# A nanobody against a bacterial DUF3467 domain-containing protein

Target sequence: MTEDSPKRQNAEFPEGRYVNYFKIGYNEFEFILDFGQFYPDENQEAVFHTRIITCPFYSEALLKTLSDSVTRYKKMFSR

Starting nanobody, numbered sequentially along the chain: QVQLVESGGGSVQAGGSLRLSCAASGKTSSLNFYGWFRQAPGKEREGVAALSRSSGGTYYADSVKGRFTVSLDNAKNTVYLQMNSLKPEDTALYYCAAPGKYLWEDGSGWSFDYWGQGTQVTVSA

The predicted pose of the binder on its target:
Amino acid sequence: MTEDSPKRQNAEFPEGRYVNYFKIGYNEFEFILDFGQFYPDENQEAVFHTRIITCPFYSEALLKTLSDSVTRYKKMFSR
Amino acid sequence: QVQLVESGGGSVQAGGSLRLSCAASGKTSSLNFYGWFRQAPGKEREGVAALSRSSGGTYYADSVKGRFTVSLDNAKNTVYLQMNSLKPEDTALYYCAAPGKYLWEDGSGWSFDYWGQGTQVTVSA
């Protein structure tokens, strides 16, 4: 959705964070997506650095979009 | 802030029955789901049965379906596992577990916040 809002400024995006480990929490009302890094060569510990809170509806939308994107990725690059 | 204590384990011959109990104490009003797990020597812990407090819905592993029954006594905050027609392969340390505010998963299955100490069930041929 393109917007030319009254302020017309986008917030600067935070620096990206690499993720190779995650866990999902949920209840009736919301989903929690916890992301982090697993360090296999040092005590095999996972360190979570990002928590995203969303609802079941948007979690389902994310699942579909990610699934579709991975499918297209495999067709374009993994070969 | 939630404690779970199992009891009722013991030794029984194949074909016998045992009833396990899991007494919950502390802030139990937040518990909406209870699970029974077991771990046999040299094997990974596996889910056995579960019960939703709000809906009364139950879940059973295929290996115990029809032989085990989970139930809840709300007045006593106690979950039961009735184990009938026991087999030697049911021999394991049985755990009661419950999630907190969220049910967590990381690809290895459910990760519960509260666990009991376990009660041993031994079934001899």

All structures and binding changes here are a computational model's predictions, not experimental observations.

## CDR3 along the target's Tyr21–Tyr26 strand

Trial 1 tests R53K+L103G+E105F+G107S, which is predicted to perform far worse against the target than the starting design, the first incumbent. In the incumbent's CDR3, Leu103 and Glu105 pair backbone to backbone with target Tyr26 and Ile24, and both side chains meet the Tyr26 ring, Glu105 with a hydrogen bond. The variant cannot be placed reliably, perhaps because it gives up those side chains. Binder positions 53 and 107 have no steady contact to lose.

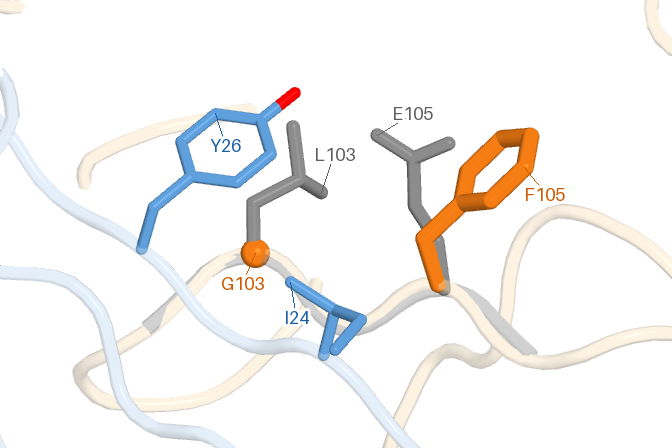
E105F and L103G beside target Ile24 and Tyr26, with old side chains gray, new ones orange and target residues blue. The close-ups each come from a single predicted structure, whose polar contacts are dashed; the text counts only contacts that most of the models share.

For trial 2, N32K+K101R+L103F+E105Y, the modelled interface binds worse. Binder Asn32, in CDR1, has no steady contact, and Lys101 only grazes target Asn27. The likelier disturbance is the pair of aromatic rings introduced beside target Tyr26, but the variant's position is too uncertain to tell.

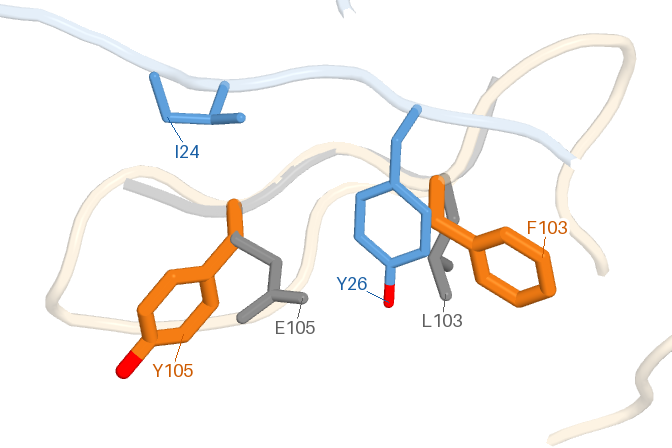
L103F and E105Y with target Ile24 and Tyr26.

Introduce Y102P+D106H in trial 3 and predicted binding declines sharply, with no dependable pose. Binder Tyr102 lies across target Gly25, Tyr26, Asn27 and Ile32 and hydrogen-bonds to Glu30, a reach that proline cannot match. Binder Asp106 hydrogen-bonds to target Tyr21 beside Lys23, whose positive charge probably suits aspartate better than histidine.

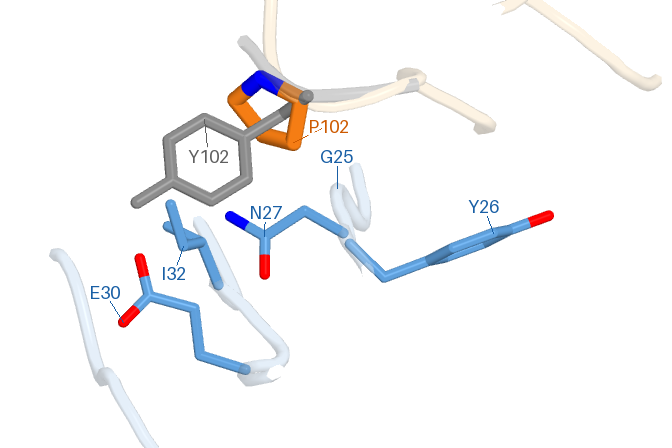
Y102P with target Gly25, Tyr26, Asn27, Glu30 and Ile32.

In trial 4, the computed affinity of L103F+D106S appears lower than the incumbent's, and its placement is unsettled. Phenylalanine keeps a hydrophobic side chain next to target Tyr26, whereas serine removes the negative charge near target Lys23. That makes D106S the more plausible cause, although it is not tested alone.

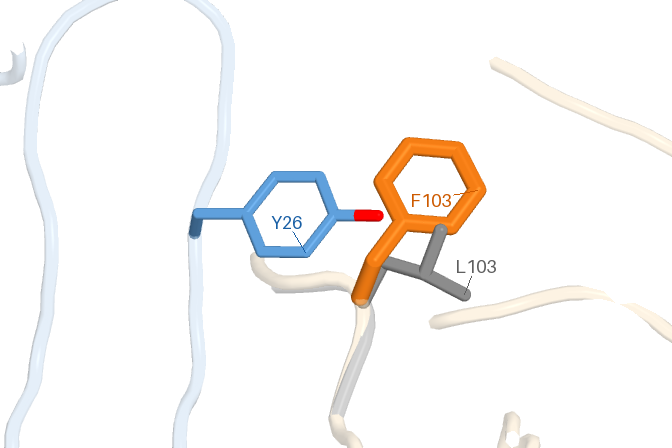
L103F beside target Tyr26.

Trial 5, N32E+K101P+L103G+E105F, is expected to perform far worse than the incumbent and yields no trustworthy pose. It shares L103G+E105F with trial 1, again suggesting a cost to stripping away the leucine and glutamate around target Tyr26. Proline at binder position 101 may also constrain the loop.

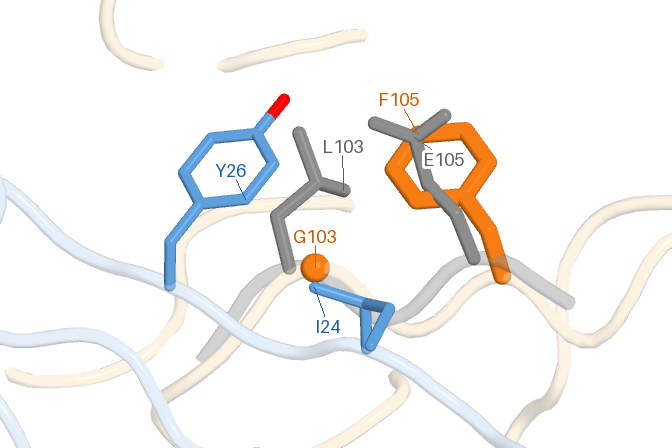
E105F and L103G near target Ile24 and Tyr26.

With K101R+E105Y in trial 6, the interface is predicted to bind much worse, and its geometry is unresolved. K101R conserves charge at a marginal contact, so suspicion falls on replacing the binder glutamate that hydrogen-bonds to target Tyr26. The contacts do not explain why trial 2, which includes both substitutions, suffers less.

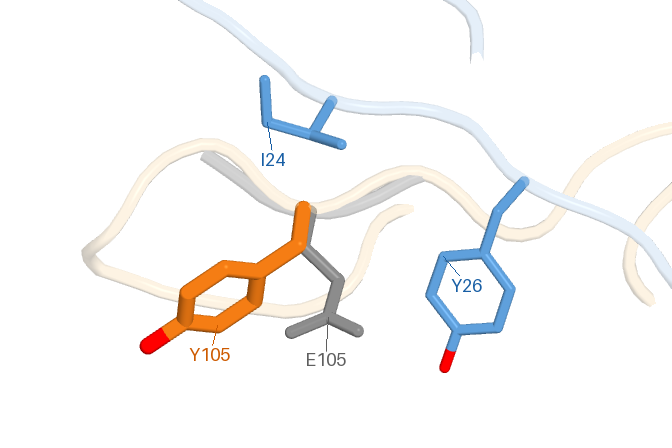
E105Y with target Ile24 and Tyr26.

## Binder Tyr102 and the two ends of the contact strip

Y102R+L103K+D106E+W110R, in trial 7, brings a steep decline in modelled binding and no reliable placement. Long, charged side chains replace the binder tyrosine and leucine that cover the target around Tyr26, probably a poor exchange on that surface. The variant also lengthens the acid near target Tyr21 and removes binder Trp110, which brushes target Tyr26.

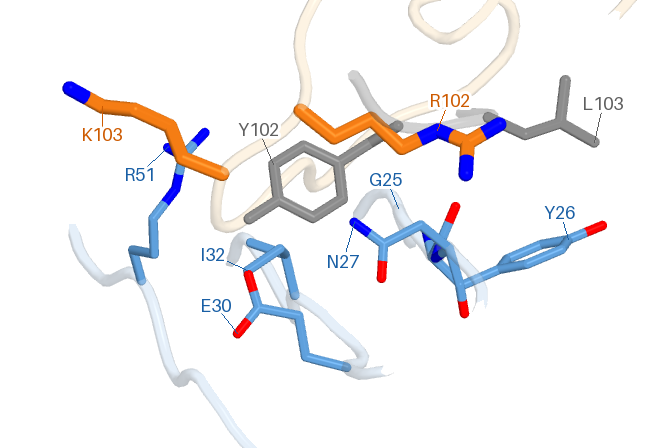
Y102R and L103K, laid onto the earlier design's pose, with target Gly25, Tyr26, Asn27, Glu30, Ile32 and Arg51.

In trial 8, Y102K+E105P seems to have far lower predicted affinity than the incumbent, and the model cannot settle on a pose. Lysine lacks the flat ring of binder Tyr102. Proline has no backbone NH, so at binder position 105 it may disrupt the pairing with target Ile24.

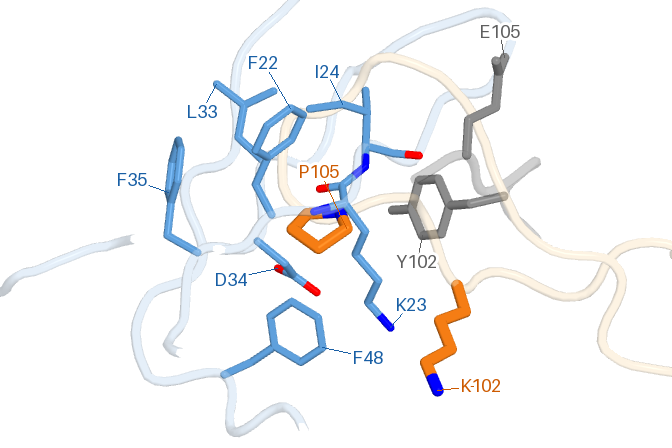
Y102K and E105P, laid onto the earlier design's pose, with target residues including Phe22, Lys23, Ile24 and Asp34.

Trial 9, G107P+S108R, is predicted to perform better against the target than the incumbent. Neither original residue makes steady contact. Now binder Pro107 rests against target Tyr21 and Phe22, and binder Arg108 hydrogen-bonds to that tyrosine. Proline's ring suits aromatic neighbours and may also stiffen the loop, though the two substitutions cannot be credited separately. Both are carried forward in the new incumbent.

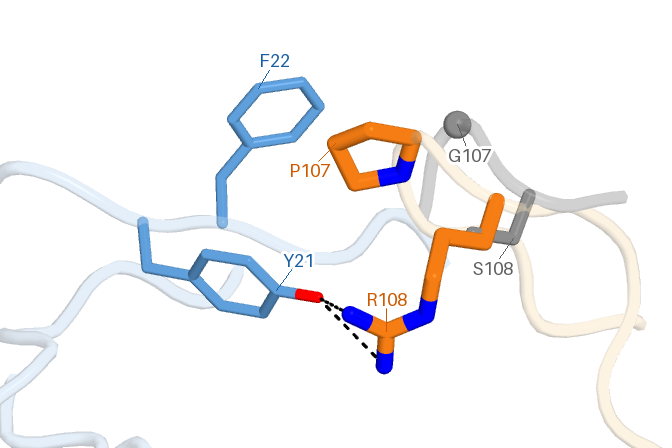
G107P and S108R with target Tyr21 and Phe22.

For Y102Q+L103E+W104E+P107L in trial 10, the computed interface binds far worse and has no well-defined arrangement. In the incumbent, binder Trp104 spreads over target Lys23, Ile24, Gly25, Ile32 and Asp34. Replacing it and its neighbours with polar residues probably sacrifices much of the buried surface, while adding negative charge near target Glu30 and Asp34.

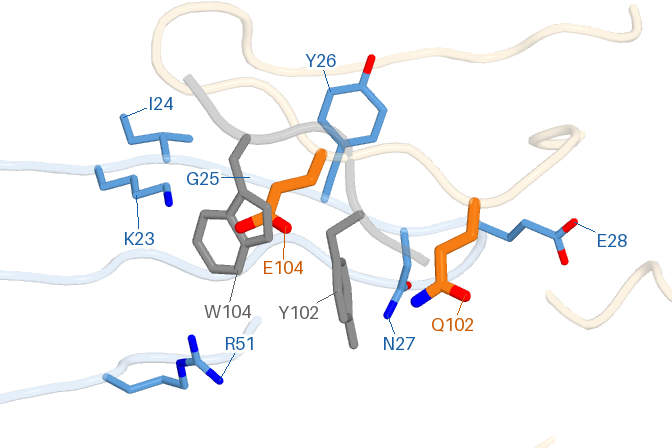
W104E and Y102Q with target residues including Lys23, Ile24, Gly25, Tyr26 and Asn27.

Introduce Y102R+L103V+D106N+P107I in trial 11 and expected binding falls steeply, leaving the pose in doubt. The binder loses its ring over target Gly25, its charge beside target Lys23 and its proline against target Tyr21 and Phe22. Any of these could matter.

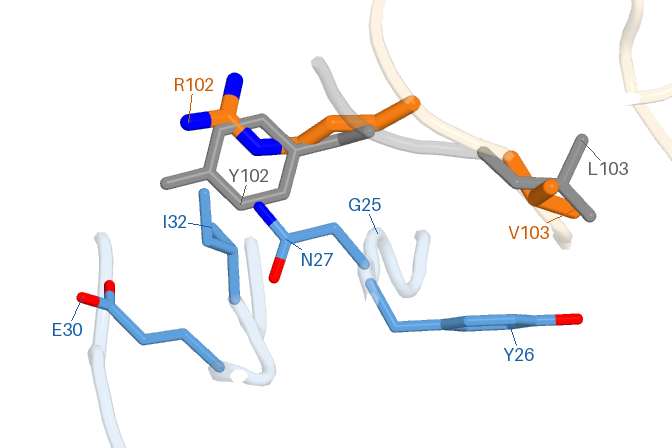
Y102R and L103V with target Gly25, Tyr26, Asn27, Glu30 and Ile32.

## The interface around target Tyr26 and Asn27

The modelled affinity of K101L+L103P, trial 12, looks far below the incumbent's, with no credible placement. Binder Lys101 in this incumbent hydrogen-bonds to target Asn27 through its backbone, which leucine could also do. Proline at binder position 103 is the likelier problem, since it may distort the backbone paired with target Tyr26.

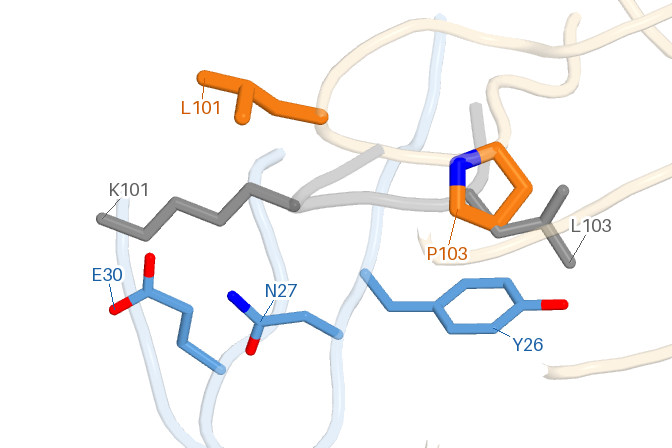
L103P and K101L with target Tyr26, Asn27 and Glu30.

Against the target, trial 13's K101V+Y102Q is predicted to perform far worse, and its binding mode is unclear. Glutamine can form hydrogen bonds but cannot reproduce the broad aromatic face of binder Tyr102. Branched valine might also shift the binder backbone next to target Asn27.

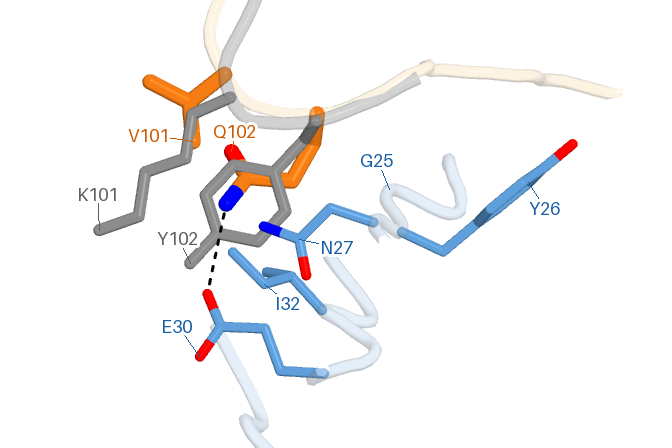
Y102Q and K101V with target Gly25, Tyr26, Asn27, Glu30 and Ile32.

For K101S+L103G+E105F+P107S in trial 14, predicted binding is much worse, without a reliable pose. L103G+E105F again removes the side chains that meet target Tyr26, and serine at binder position 107 gives up the ring lying against target Tyr21 and Phe22.

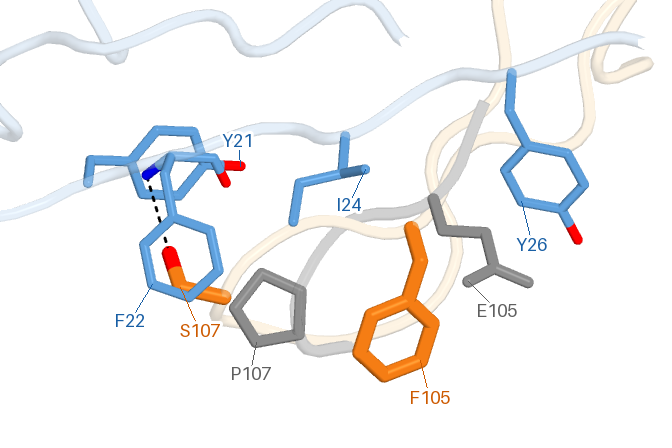
E105F and P107S with target Tyr21, Phe22, Ile24 and Tyr26.

Trial 15 introduces Y34F+P99G+L103F+S111H, and the result is a large improvement in computed binding. Binder Phe103 keeps the backbone pairing with target Tyr26 and sets an aromatic ring against it. Binder positions 34, 99 and 111 make no steady contact before or after, so they may act through loop shape. Elsewhere, binder Phe33 gains contact with target Asn27, while binder Arg108 loses its hydrogen bond to target Tyr21.

L103F also appears in trials 2 and 4, alongside losses of binder Glu105 or Asp106, so it cannot be credited alone. All four substitutions pass into the new incumbent.

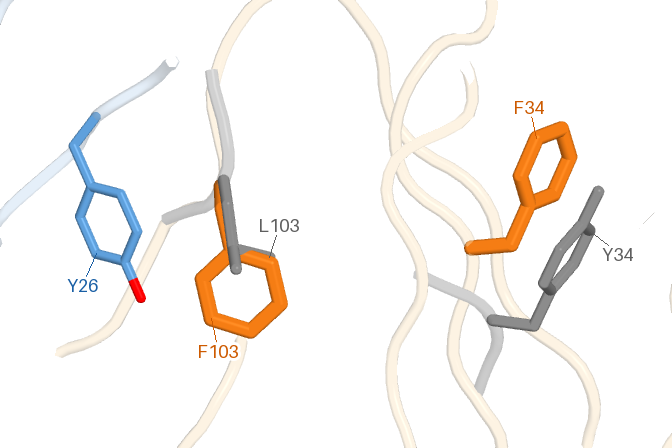
L103F and Y34F, with target Tyr26.

In trial 16, the predicted affinity of Y102F+F103N appears lower than the incumbent's. Binder Phe102 covers the same surface as tyrosine but, lacking the hydroxyl, loses the hydrogen bond to target Glu30. Binder Asn103 keeps its backbone pairing and contact with target Tyr26 and even adds a hydrogen bond there. That apparently does not make up for the missing hydroxyl, the missing ring at 103, or both.

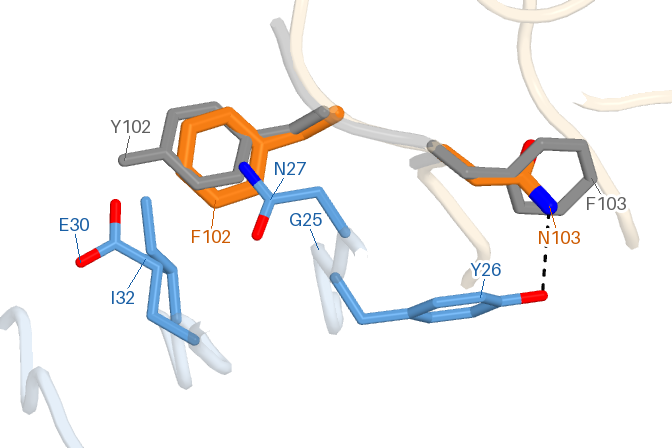
Y102F and F103N with target Gly25, Tyr26, Asn27, Glu30 and Ile32.

Trial 17, F34Y+E105Y, is expected to perform far worse against the target. Binder Tyr105 preserves the backbone pairing with target Ile24 but loses glutamate's hydrogen bond to target Tyr26, suggesting that the pairing alone is not enough. The reversion at binder position 34, in CDR1, makes no steady contact but could contribute indirectly.

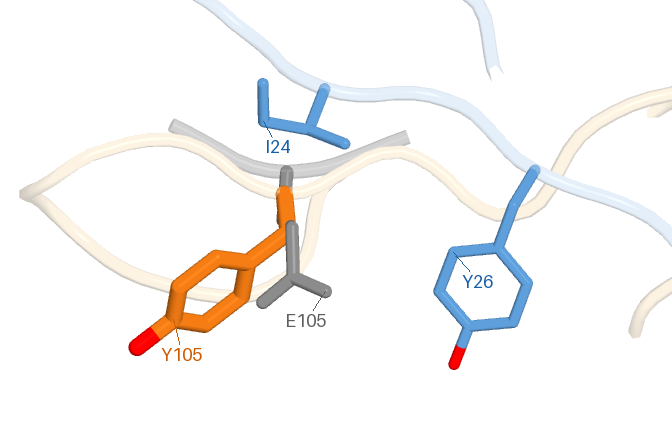
E105Y beside target Ile24 and Tyr26.

For trial 18, F103Y+E105K+P107I+R108K, the modelled interface binds far worse. Binder Tyr103 and Ile107 keep their predecessors' contacts. Binder Lys108 hydrogen-bonds to the backbone of target Gln44, which arginine only skims, and binder Trp110 settles against target Tyr26. Lysine at binder position 105, however, reverses the charge and loses the hydrogen bond to that tyrosine, a plausible but unisolated cause.

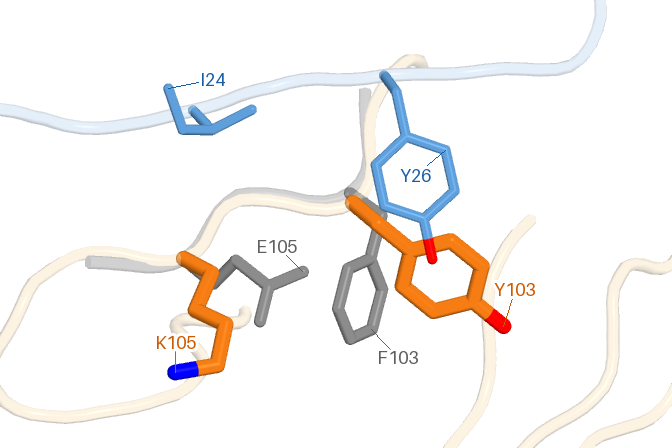
F103Y and E105K with target Ile24 and Tyr26.

## The whole interface

The best design overall is the trial 15 variant, which carries Y34F+P99G+L103F+G107P+S108R+S111H. It is predicted to bind far better than the starting nanobody, and its interface is modelled with confidence.

Final sequence: QVQLVESGGGSVQAGGSLRLSCAASGKTSSLNFFGWFRQAPGKEREGVAALSRSSGGTYYADSVKGRFTVSLDNAKNTVYLQMNSLKPEDTALYYCAAGGKYFWEDPRGWHFDYWGQGTQVTVSA

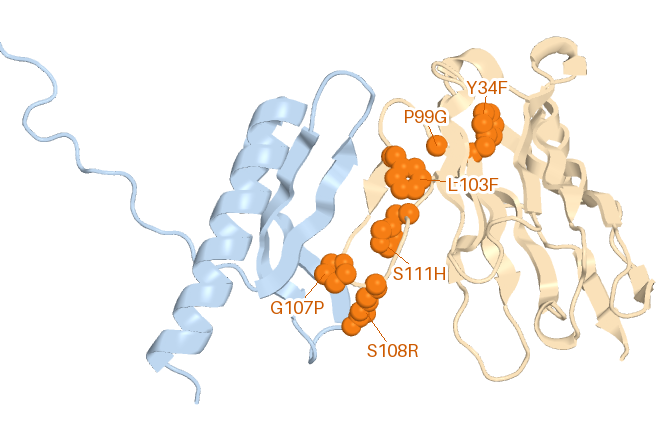
The final complex, with the target pale blue, the binder pale orange and side chains that differ from the start as orange spheres.

The predictions favor a CDR3 whose residues 101–107 run along the target from Asn27 to Tyr21, with binder positions 103 and 105 pairing their backbones with target Tyr26 and Ile24. On the binder, they favor tyrosine at 102, covering target Gly25 and Ile32 and hydrogen-bonding to Glu30, and tryptophan at 104, covering target Lys23 through Gly25. Position 103 suits a hydrophobic side chain against target Tyr26, phenylalanine in the best design. Acids are preferred next: glutamate at 105 for target Tyr26, and aspartate at 106 for target Tyr21 and Lys23. Proline at 107 extends the contact to target Phe22.

The predictions disfavor glycine or proline at binder position 103, aromatic, basic or proline residues at 105, and loss of the rings at 102 and 104 or the aspartate at 106. Because every trial combines substitutions, these preferences are inferred from patterns across variants.